Redesigning an antibody Fv against a DUF427 protein

A tyrosine in a loop near the target's C-terminus was the most distinctive residue of this site, with the first heavy-chain CDR of the starting antibody gathered around it. The target was a bacterial DUF427 domain-containing protein, possibly just one domain of it. All structures were predicted, and every effect comes from a computed assessment of the interface, not from measurement.

Target sequence: MAKGHTITIEQGTRRVRVVRDGRVLADSARPLVLRETGCPVRYYLPAEDVRLDLLTPSGTHTHCPFKGTASYWSLPDAPDLVWSYPDPKPDVAAIKGHLCFYEVEVE

Starting Fv: VH: EVQLVESGGDLVKPGGSLKLSCAASGFLFRYFSMSWVRQTPDKRLEWVATIAYDEGETYYPDSVKGRFTISRDNAKNTLYLQMSSLKSEDSAMYYCAREDEPPPYGFDYWGQGTLVTVSA VL: DIVMTQSPSSLTVTAGEKVTMSCTSSQSLEDEDDGLIFLTWYQQKPGQPPKVLIYWAEFLQSGVPDRFTGSGSGTDFTLTISSVQAEDLAVYYCQNTQYIGHTFGGGTKLELK

A model of the two together, with the target as the first chain:
């Protein structure tokens, strides 16, 4: 971890939902809450709580030196709407198998 | 794939006005801060405006403050730069650029640019 | 404003040679709170917009060949190309990427003999 840069991951206690155009894309009572220096709070949702069947895998990959390589999923009108770190770095191993959306509704 | 396509560059006289547009596609435009960066004929790069994704705060260097206004229309995925009181030193290729999310990387995608020439 | 200074302004080298160019800033680009170094290197080939080569001083952007290496800290930064290829002919810019007041160096032009 770079000096002064921190990432904390906590088990969230609030329900998180993602609704788009009247469809529920995710609904989780067990989000991981990731707080990172200089970043908005992010909610990582267990894959079983995400409607991956409604999403299309993307060819987009991005690299974070602290979390690893992200893979993305899209909707036709929302490219790269959601990402995941399938092989996260050790310090953030807890987010493995979780997906993150740009915007969520919290309880 | 991320695309940024600028338009609206033209030949204008000193003191004139011009509005540049940038059409964005391939990403969720509303969640990204966007900037204009210009390249002068001597190949120097100069940041000229930023509009934040949240609440739409705008930032300018002193060289253009009060003369340039950056704006965005999230429904149209379009970024704008309204330029007024143009001077010869504003002659440049104007690029639309996307800021990466925090922590900042800089400008991860650039358009091809639109040319502004300010000449008597 | 933070002044970014690049040197040399141009380099002429033979293909396969190692190239080193420098960038200095008038103030530290290391953030006290998160320890990140807010320096990005761009490559601009003729007739093209700049593209990110290296971010946070040392991390390669996806798709950038590993012959490119970024290093440095504080105010002194270096871009190295271990074995120059013909497609590396470009102007290279460094940039302060702190949240406000983005400033660029004047560029280093790389040419092959």
């Amino acid at each position: 971890m770079a000096k002064g840069h921190t990432i904390t991951i906590e088990q969230g206690t609030r329900r998180v939902r993602v609704v788009r155009d009247g469809r529920v894309l995710a609904d989780s009572a067990r989000p991981l809450v990731l707080r990172e220096t200089g970043c908005p709070v992010r909610y990582y949702l267990p894959a079983e709580d995400v409607r991956l069947d409604l999403l299309t895998p993307s060819g987009t990959h991005t690299h974070c030196p602290f979390k690893g390589t992200a893979s993305y999923w899209s909707l036709p009108d929302a490219p790269d709407l959601v990402w995941s770190y399938p092989d996260p770095k050790p310090d953030v191993a807890a987010i493995k198998g979780h997906l993150c959306f740009y915007e969520v509704e919290v309880e | 794939e991320v695309q940024l396509v600028e338009s609206g560059g033209d030949l204008v006289k000193p003191g004139g006005s011009l509005k540049l547009s940038c059409a964005a596609s391939g990403f969720l435009f509303r969640y990204f801060s966007m900037s204009w960066v210009r390249q002068t004929p001597d190949k120097r790069l100069e940041w000229v405006a930023t509009i934040a994704y949240d609440e739409g705060e705008t930032y300018y260097p002193d060289s253009v403050k009060g003369r340039f206004t950056i704006s965005r229309d999230n429904a149209k995925n379009t970024l704008y730069l309204q330029m007024s009181s143009l001077k010869s030193e504003d002659s440049a290729m104007y690029y639309c650029a996307r800021e990466d999310e925090p922590p900042p990387y800089g400008f991860d995608y650039w358009g091809q640019g639109t040319l502004v020439t300010v000449s008597a | 404003d933070i002044v970014m200074t690049q040197s040399p302004s141009s380099l002429t080298v033979t293909a396969g040679e190692k190239v080193t160019m420098s960038c200095t800033s008038s103030q530290s680009l290391e953030d006290e709170d998160d320890g990140l170094i807010f320096l990005t290197w761009y490559q601009q080939k003729p007739g093209q917009p700049p593209k990110v080569l290296i971010y946070w001083a040392e991390f390669l952007q996806s798709g950038v060949p590993d012959r490119f290496t970024g290093s440095g800290s504080g105010t002194d930064f270096t871009l190295t190309i271990s074995s120059v290829q013909a497609e590396d002919l470009a102007v290279y810019y460094c940039q302060n990427t702190q949240y406000i007041g983005h400033t660029f160096g004047g560029g280093t032009k790389l040419e092959l003999k």

Heavy- and light-chain residues carry the prefixes H: and L:, target residues carry none, and numbering is sequential along each chain. The starting design served as the first lead.

The first step was H:Leu28→Phe/H:Phe32→Pro/L:Asp34→Asn. H:Leu28 had rested against Ala78, Leu81 and Tyr102, and H:Phe32 against Tyr102, while L:Asp34 had paired its backbone with Gly4 and His5 and touched Thr37. The combination was predicted to be very detrimental to binding. No reliable pose emerged, although a proline in place of an aromatic ring could plausibly have distorted CDR-H1.

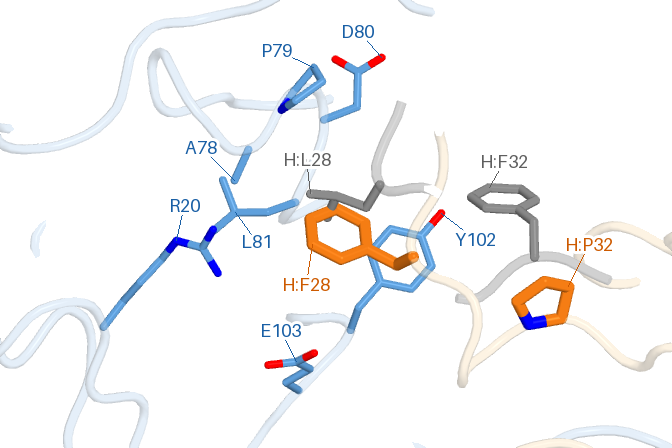
H:Leu28→Phe and H:Phe32→Pro near Ala78, Leu81 and Tyr102, with old side chains gray, new ones orange and target residues blue. Only one of the repeated predictions is pictured each time, with dashes for its possible hydrogen bonds; the text follows the consensus of the predictions, so the two can differ.

Next came H:Leu28→Arg/L:Glu32→Ile/L:Leu36→Ile. L:Leu36 had leaned on Phe66, L:Glu32 had no stable partner, and H:Leu28 still occupied its patch by Leu81. In the model, this left the binder far worse at binding, and it could not be placed with confidence. A charged arginine may have suited that largely nonpolar patch poorly.

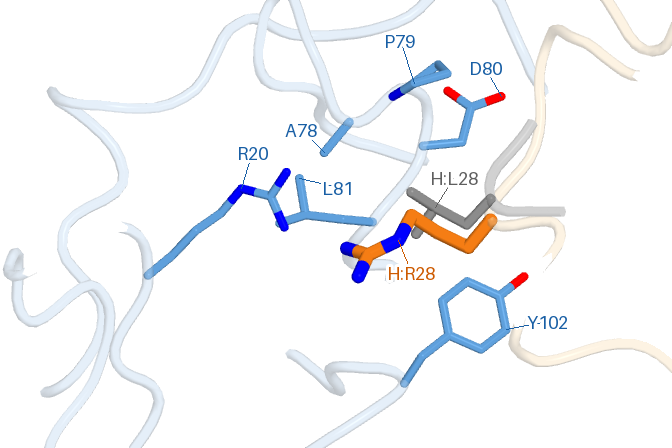
H:Leu28→Arg beside Ala78, Leu81 and Tyr102.

H:Tyr31→Asp/L:Tyr55→Phe altered two hydrogen-bond donors. H:Tyr31 had lain against Tyr102 and bonded to Glu103, and L:Tyr55, in the framework, had bonded to the backbone of His63. The pair strongly disfavored predicted binding and gave no dependable pose. Both hydroxyls were gone, and an aspartate near Glu103 would be expected to repel it.

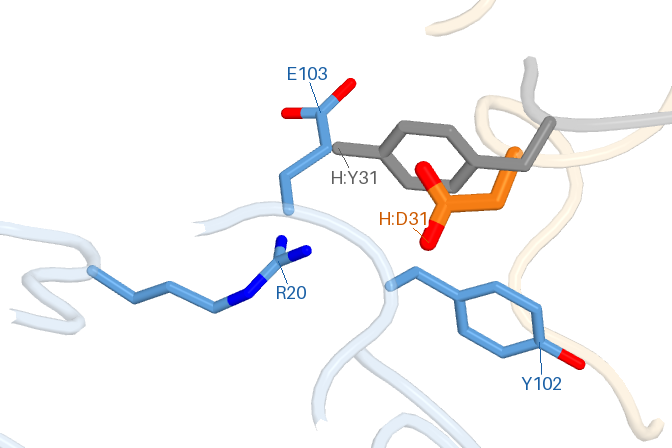
H:Tyr31→Asp beside Tyr102 and Glu103.

The fourth step was H:Pro102→Tyr/L:Asp34→Trp/L:Ser62→Trp. The proline had touched Cys39, the aspartate had held the Gly4–His5 backbone, and the serine had no lasting contact. Predicted affinity went up, and this became the current lead. H:Tyr102 stayed on Cys39, L:Trp34 covered His5, Thr37 and Gly38, and L:Trp62 reached His61. The backbone bond to His5 passed to L:Asp33, while H:Phe32 eased away from the target's Tyr102. The larger rings probably buried more surface, though none could be credited alone.

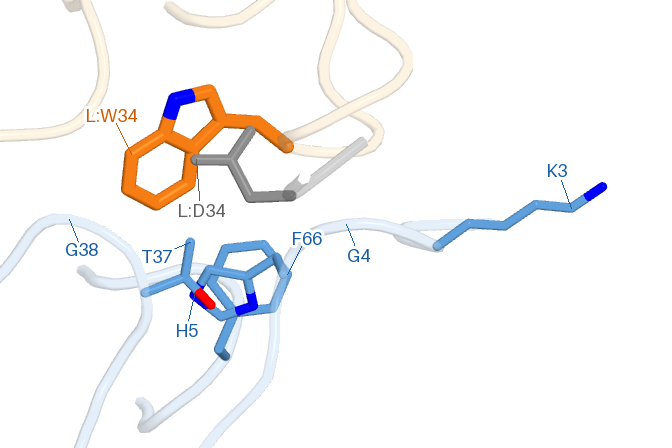
L:Asp34→Trp beside His5, Thr37 and Gly38.

H:Leu28→Pro/H:Tyr31→Phe/H:Phe32→His changed the residues around the target's Tyr102, where the leucine also met Ala78 and Leu81, the tyrosine bonded to Glu103, and the phenylalanine now only grazed the ring. For modelled binding, this was very harmful. No trustworthy pose was found; losing both the leucine's reach and the tyrosine's hydroxyl may have loosened the loop's hold.

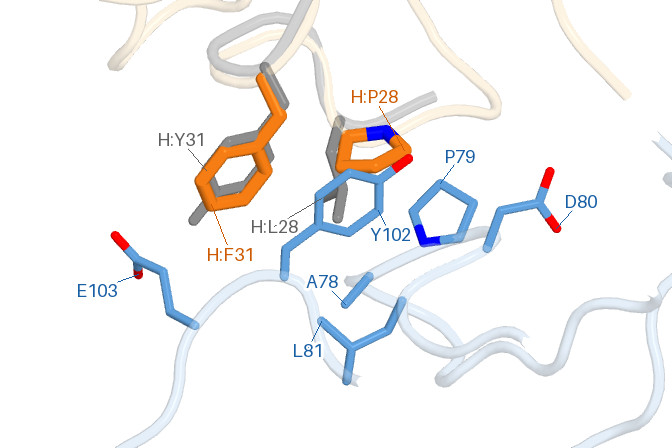
H:Leu28→Pro and H:Tyr31→Phe near Leu81, Tyr102 and Glu103.

In L:Asp33→Tyr/L:Trp62→His, the outgoing aspartate had paired its backbone with His5, and the tryptophan had lain on His61. The predicted interaction lost strength against the current lead. L:Tyr33 kept the pairing and added hydrogen bonds to the backbone of Thr37 and Gly38. However, L:His62 found no stable partner, L:Leu36 left Phe66, and L:Phe59 left Pro65. The lost packing apparently outweighed the new bonds.

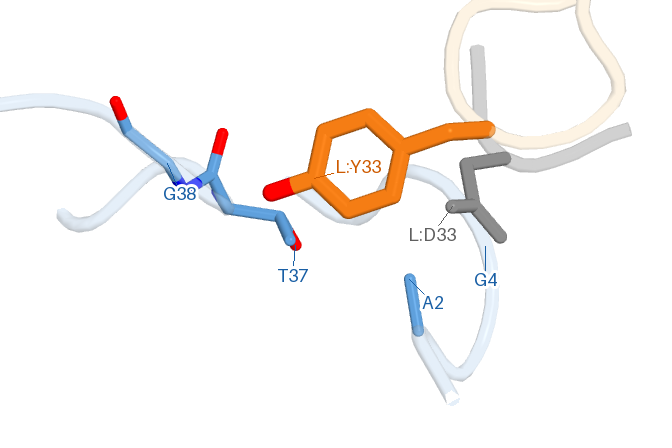
L:Asp33→Tyr beside Gly4, Thr37 and Gly38.

L:Gly35→Leu/L:Tyr55→Pro/L:Phe59→Arg followed. By now the glycine only brushed Ala2 and the tyrosine His63, while the phenylalanine sat on Pro65. The set was predicted to be about neutral for binding, and the lead stood. L:Leu35 and L:Pro55 made no steady contacts, and L:Arg59 still lay on Pro65, though near the like charge of Lys89. New packing by H:Pro103 on Pro65 and Phe66, and by L:Asp33 on Gly4, may have offset any cost.

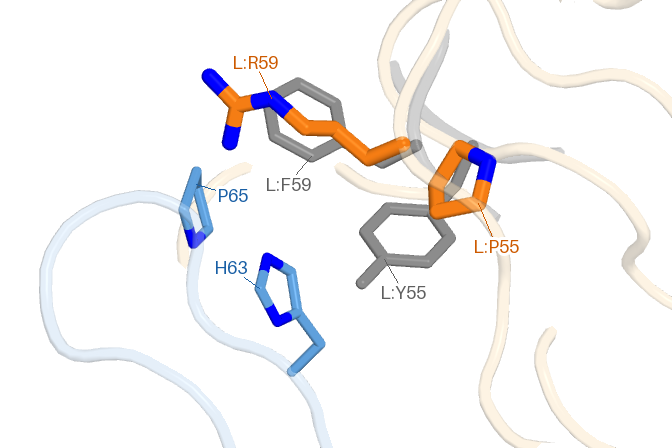
L:Phe59→Arg and L:Tyr55→Pro near His63 and Pro65.

The eighth step, L:Gln61→His/L:Gly101→Pro, involved CDR-L2 and CDR-L3 residues with no regular target contact. In the model, it left the binder better at binding, and it became the current lead. Neither new residue engaged the target, although H:Leu28 gained Pro79. The contacts offered little explanation; the proline may have stiffened its loop.

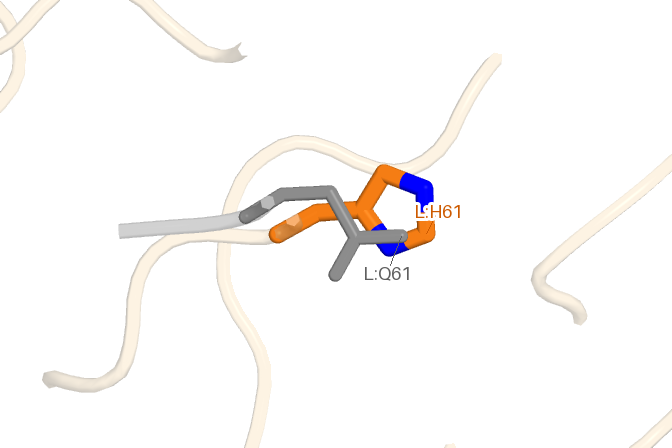
L:Gln61→His, with no target residue close enough to be drawn.

H:Tyr31→Ala/L:Asp33→Pro/L:Tyr55→Pro replaced a tyrosine lying on Tyr102 and Glu103, the aspartate paired with His5, and a tyrosine skimming His63. These changes strongly disfavored computed binding. L:Pro33 kept the pairing and touched Gly4, but H:Ala31 lost Glu103, and H:Leu28 came off Ala78, Pro79 and Leu81. Since L:Pro55 had been tolerated in an earlier combination, the loosened CDR-H1 seemed the likelier cause, even though H:Phe32 regained Tyr102.

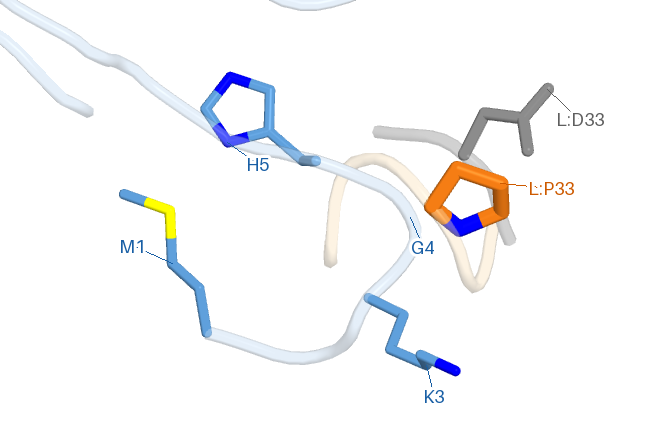
L:Asp33→Pro beside Lys3, Gly4 and His5.

Then came H:Tyr53→Gln/H:Glu101→Pro/L:Phe59→Tyr. H:Tyr53 had no fixed partner, H:Glu101 had grazed the target's Tyr102, and L:Phe59 had rested on Pro65. Predicted affinity rose, making this the current lead. Neither new heavy-chain residue held a contact, and H:Leu28 let go of Pro79, but L:Tyr59 spanned His63 and Pro65, and L:Trp62 gained a hydrogen bond to His61. A closer fit of CDR-L2 along this histidine-bearing strand was a plausible reason.

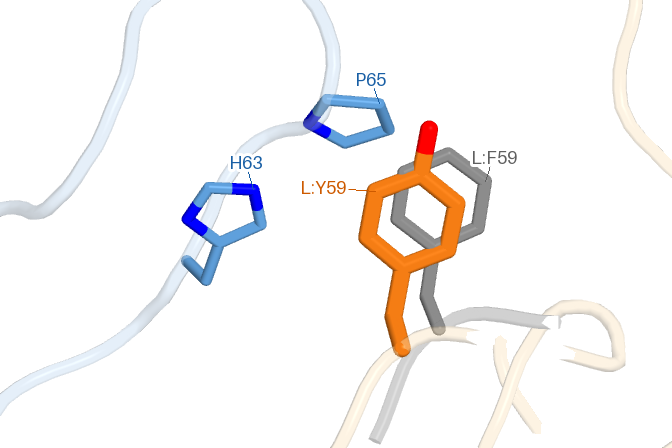
L:Phe59→Tyr beside His63 and Pro65.

H:Asp54→Gln/L:Leu60→Arg/L:His102→Leu changed residues that had no steady hold on the target. For predicted binding, it was harmful. H:Gln54 just reached Glu103, the others stayed clear, and L:Trp62 lost its hydrogen bond to His61. The nearby change at L:60 may have disturbed CDR-L2 indirectly.

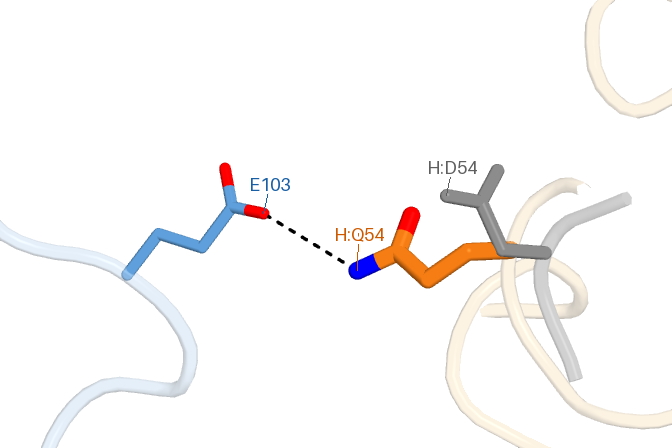
H:Asp54→Gln near Glu103.

The twelfth step, H:Phe32→Leu/L:Tyr55→Ala, trimmed rings that only glanced off Tyr102 and His63, respectively. The modelled interaction lost much of its strength against the current lead. H:Leu32 still grazed Tyr102, L:Ala55 had no stable contact, and H:Pro103 gained Pro65. Such small shifts did not explain the drop; perhaps the phenylalanine had been supporting the shape of CDR-H1.

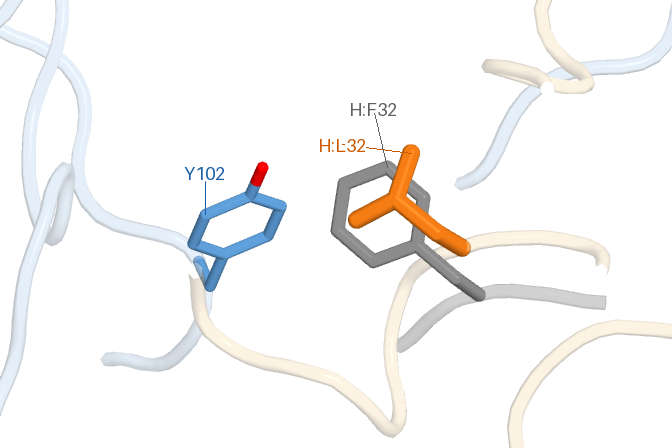
H:Phe32→Leu near the target's Tyr102.

H:Leu28→Phe/H:Tyr102→Phe/L:Trp62→Phe put phenylalanine at three interface positions. The leucine had touched Ala78, Leu81 and the target's Tyr102, the tyrosine Cys39 and Pro40, and the tryptophan Thr69 and its hydrogen-bond partner His61. The set was expected to be very detrimental to binding. H:Phe28 kept the same neighbors and H:Phe102 added Gly38, but L:Phe62, lacking the indole NH, retained only packing on His61. That loss may have mattered, as may the extra bulk at H:28.

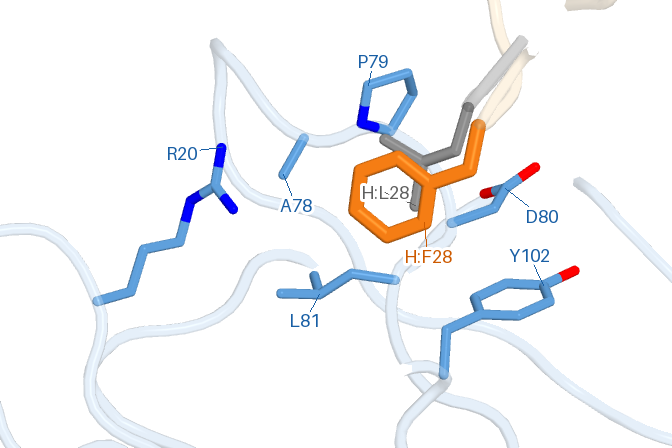
H:Leu28→Phe beside Ala78, Leu81 and Tyr102.

H:Tyr31→Asn/H:Phe32→Met/L:Tyr55→Arg removed the ring that lay on Tyr102 and bonded to Glu103, along with those lightly touching Tyr102 and His63. In the model, the binder became far worse at binding, with no convincing pose. Asparagine can donate a hydrogen bond, but probably lacked the tyrosine's reach and flat surface.

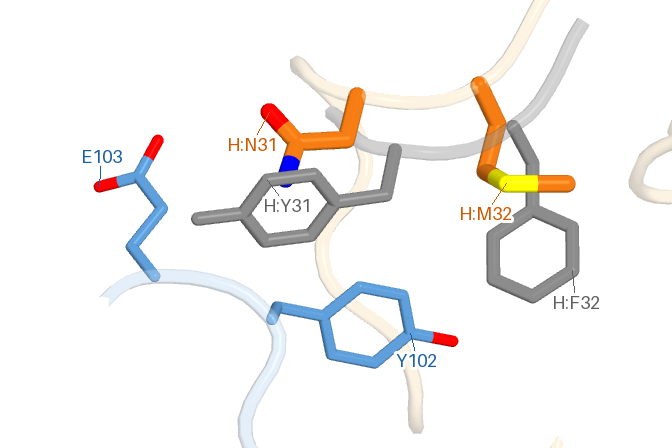
H:Tyr31→Asn and H:Phe32→Met near Tyr102 and Glu103, with the variant laid onto the earlier design's pose.

In H:Phe32→Leu/L:Glu32→Gln/L:Trp62→His, the phenylalanine had brushed Tyr102, the glutamate had skimmed Lys3 and Gly4, and the tryptophan had bonded to His61 and reached Thr69. The changes strongly disfavored predicted binding. L:Gln32 sat much as before, H:Leu32 slipped off the target, and L:His62 kept only packing on His61. Both ring substitutions had appeared in earlier setbacks, so either could have been responsible.

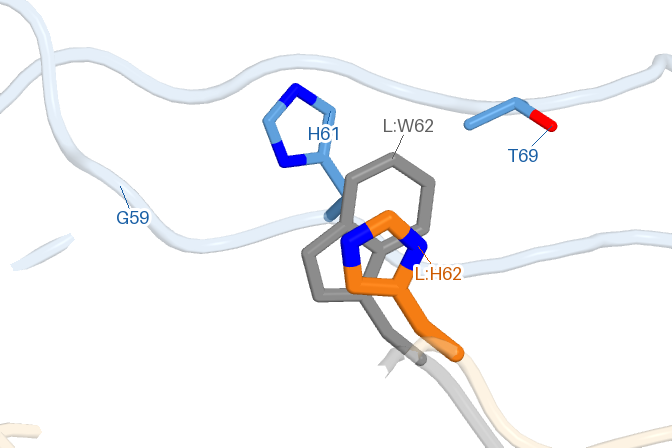
L:Trp62→His beside Gly59, His61 and Thr69.

The best design overall was the lead from the tenth step, which also carried the changes of the fourth and eighth. It was predicted to bind far better than the start, with moderate confidence in its interface.

Final Fv: VH: EVQLVESGGDLVKPGGSLKLSCAASGFLFRYFSMSWVRQTPDKRLEWVATIAQDEGETYYPDSVKGRFTISRDNAKNTLYLQMSSLKSEDSAMYYCAREDPYPPYGFDYWGQGTLVTVSA VL: DIVMTQSPSSLTVTAGEKVTMSCTSSQSLEDEDWGLIFLTWYQQKPGQPPKVLIYWAEYLHWGVPDRFTGSGSGTDFTLTISSVQAEDLAVYYCQNTQYIPHTFGGGTKLELK

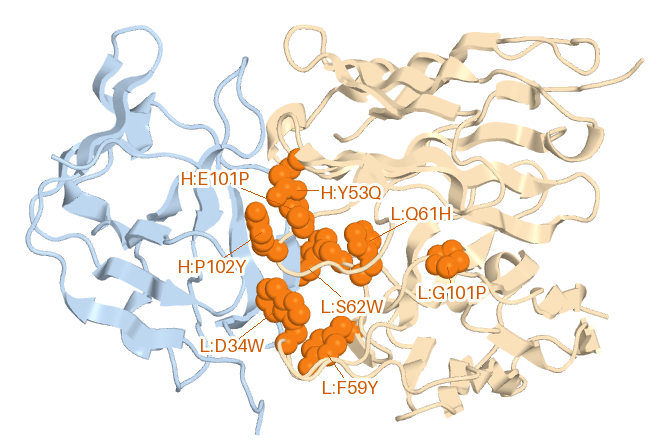
The final complex, with the target pale blue, the binder pale orange and side chains that differ from the start as orange spheres.

The predictions favored a compact hydrophobic H:Leu28 against Ala78, Leu81 and Tyr102, with H:Tyr31 supplying a ring for Tyr102 and a hydroxyl for Glu103. They also favored keeping H:Phe32, despite its light contact. Every variant that altered any of these fared far worse, although always alongside other changes.

Elsewhere, the models favored broad aromatic side chains: H:Tyr102 on Cys39 and Pro40, L:Trp34 on His5 and Cys39, and L:Trp62 reaching Thr69 while bonding to His61. The nonpolar Pro65–Phe66 loop was covered by L:Leu36, L:Trp56 and L:Tyr59, and L:Asp33 held His5 through its backbone. The things to avoid, by these predictions, were charge, proline or altered bulk at those CDR-H1 positions, a smaller ring at L:62, and new hydrogen bonds gained at the expense of packing on Pro65 and Phe66.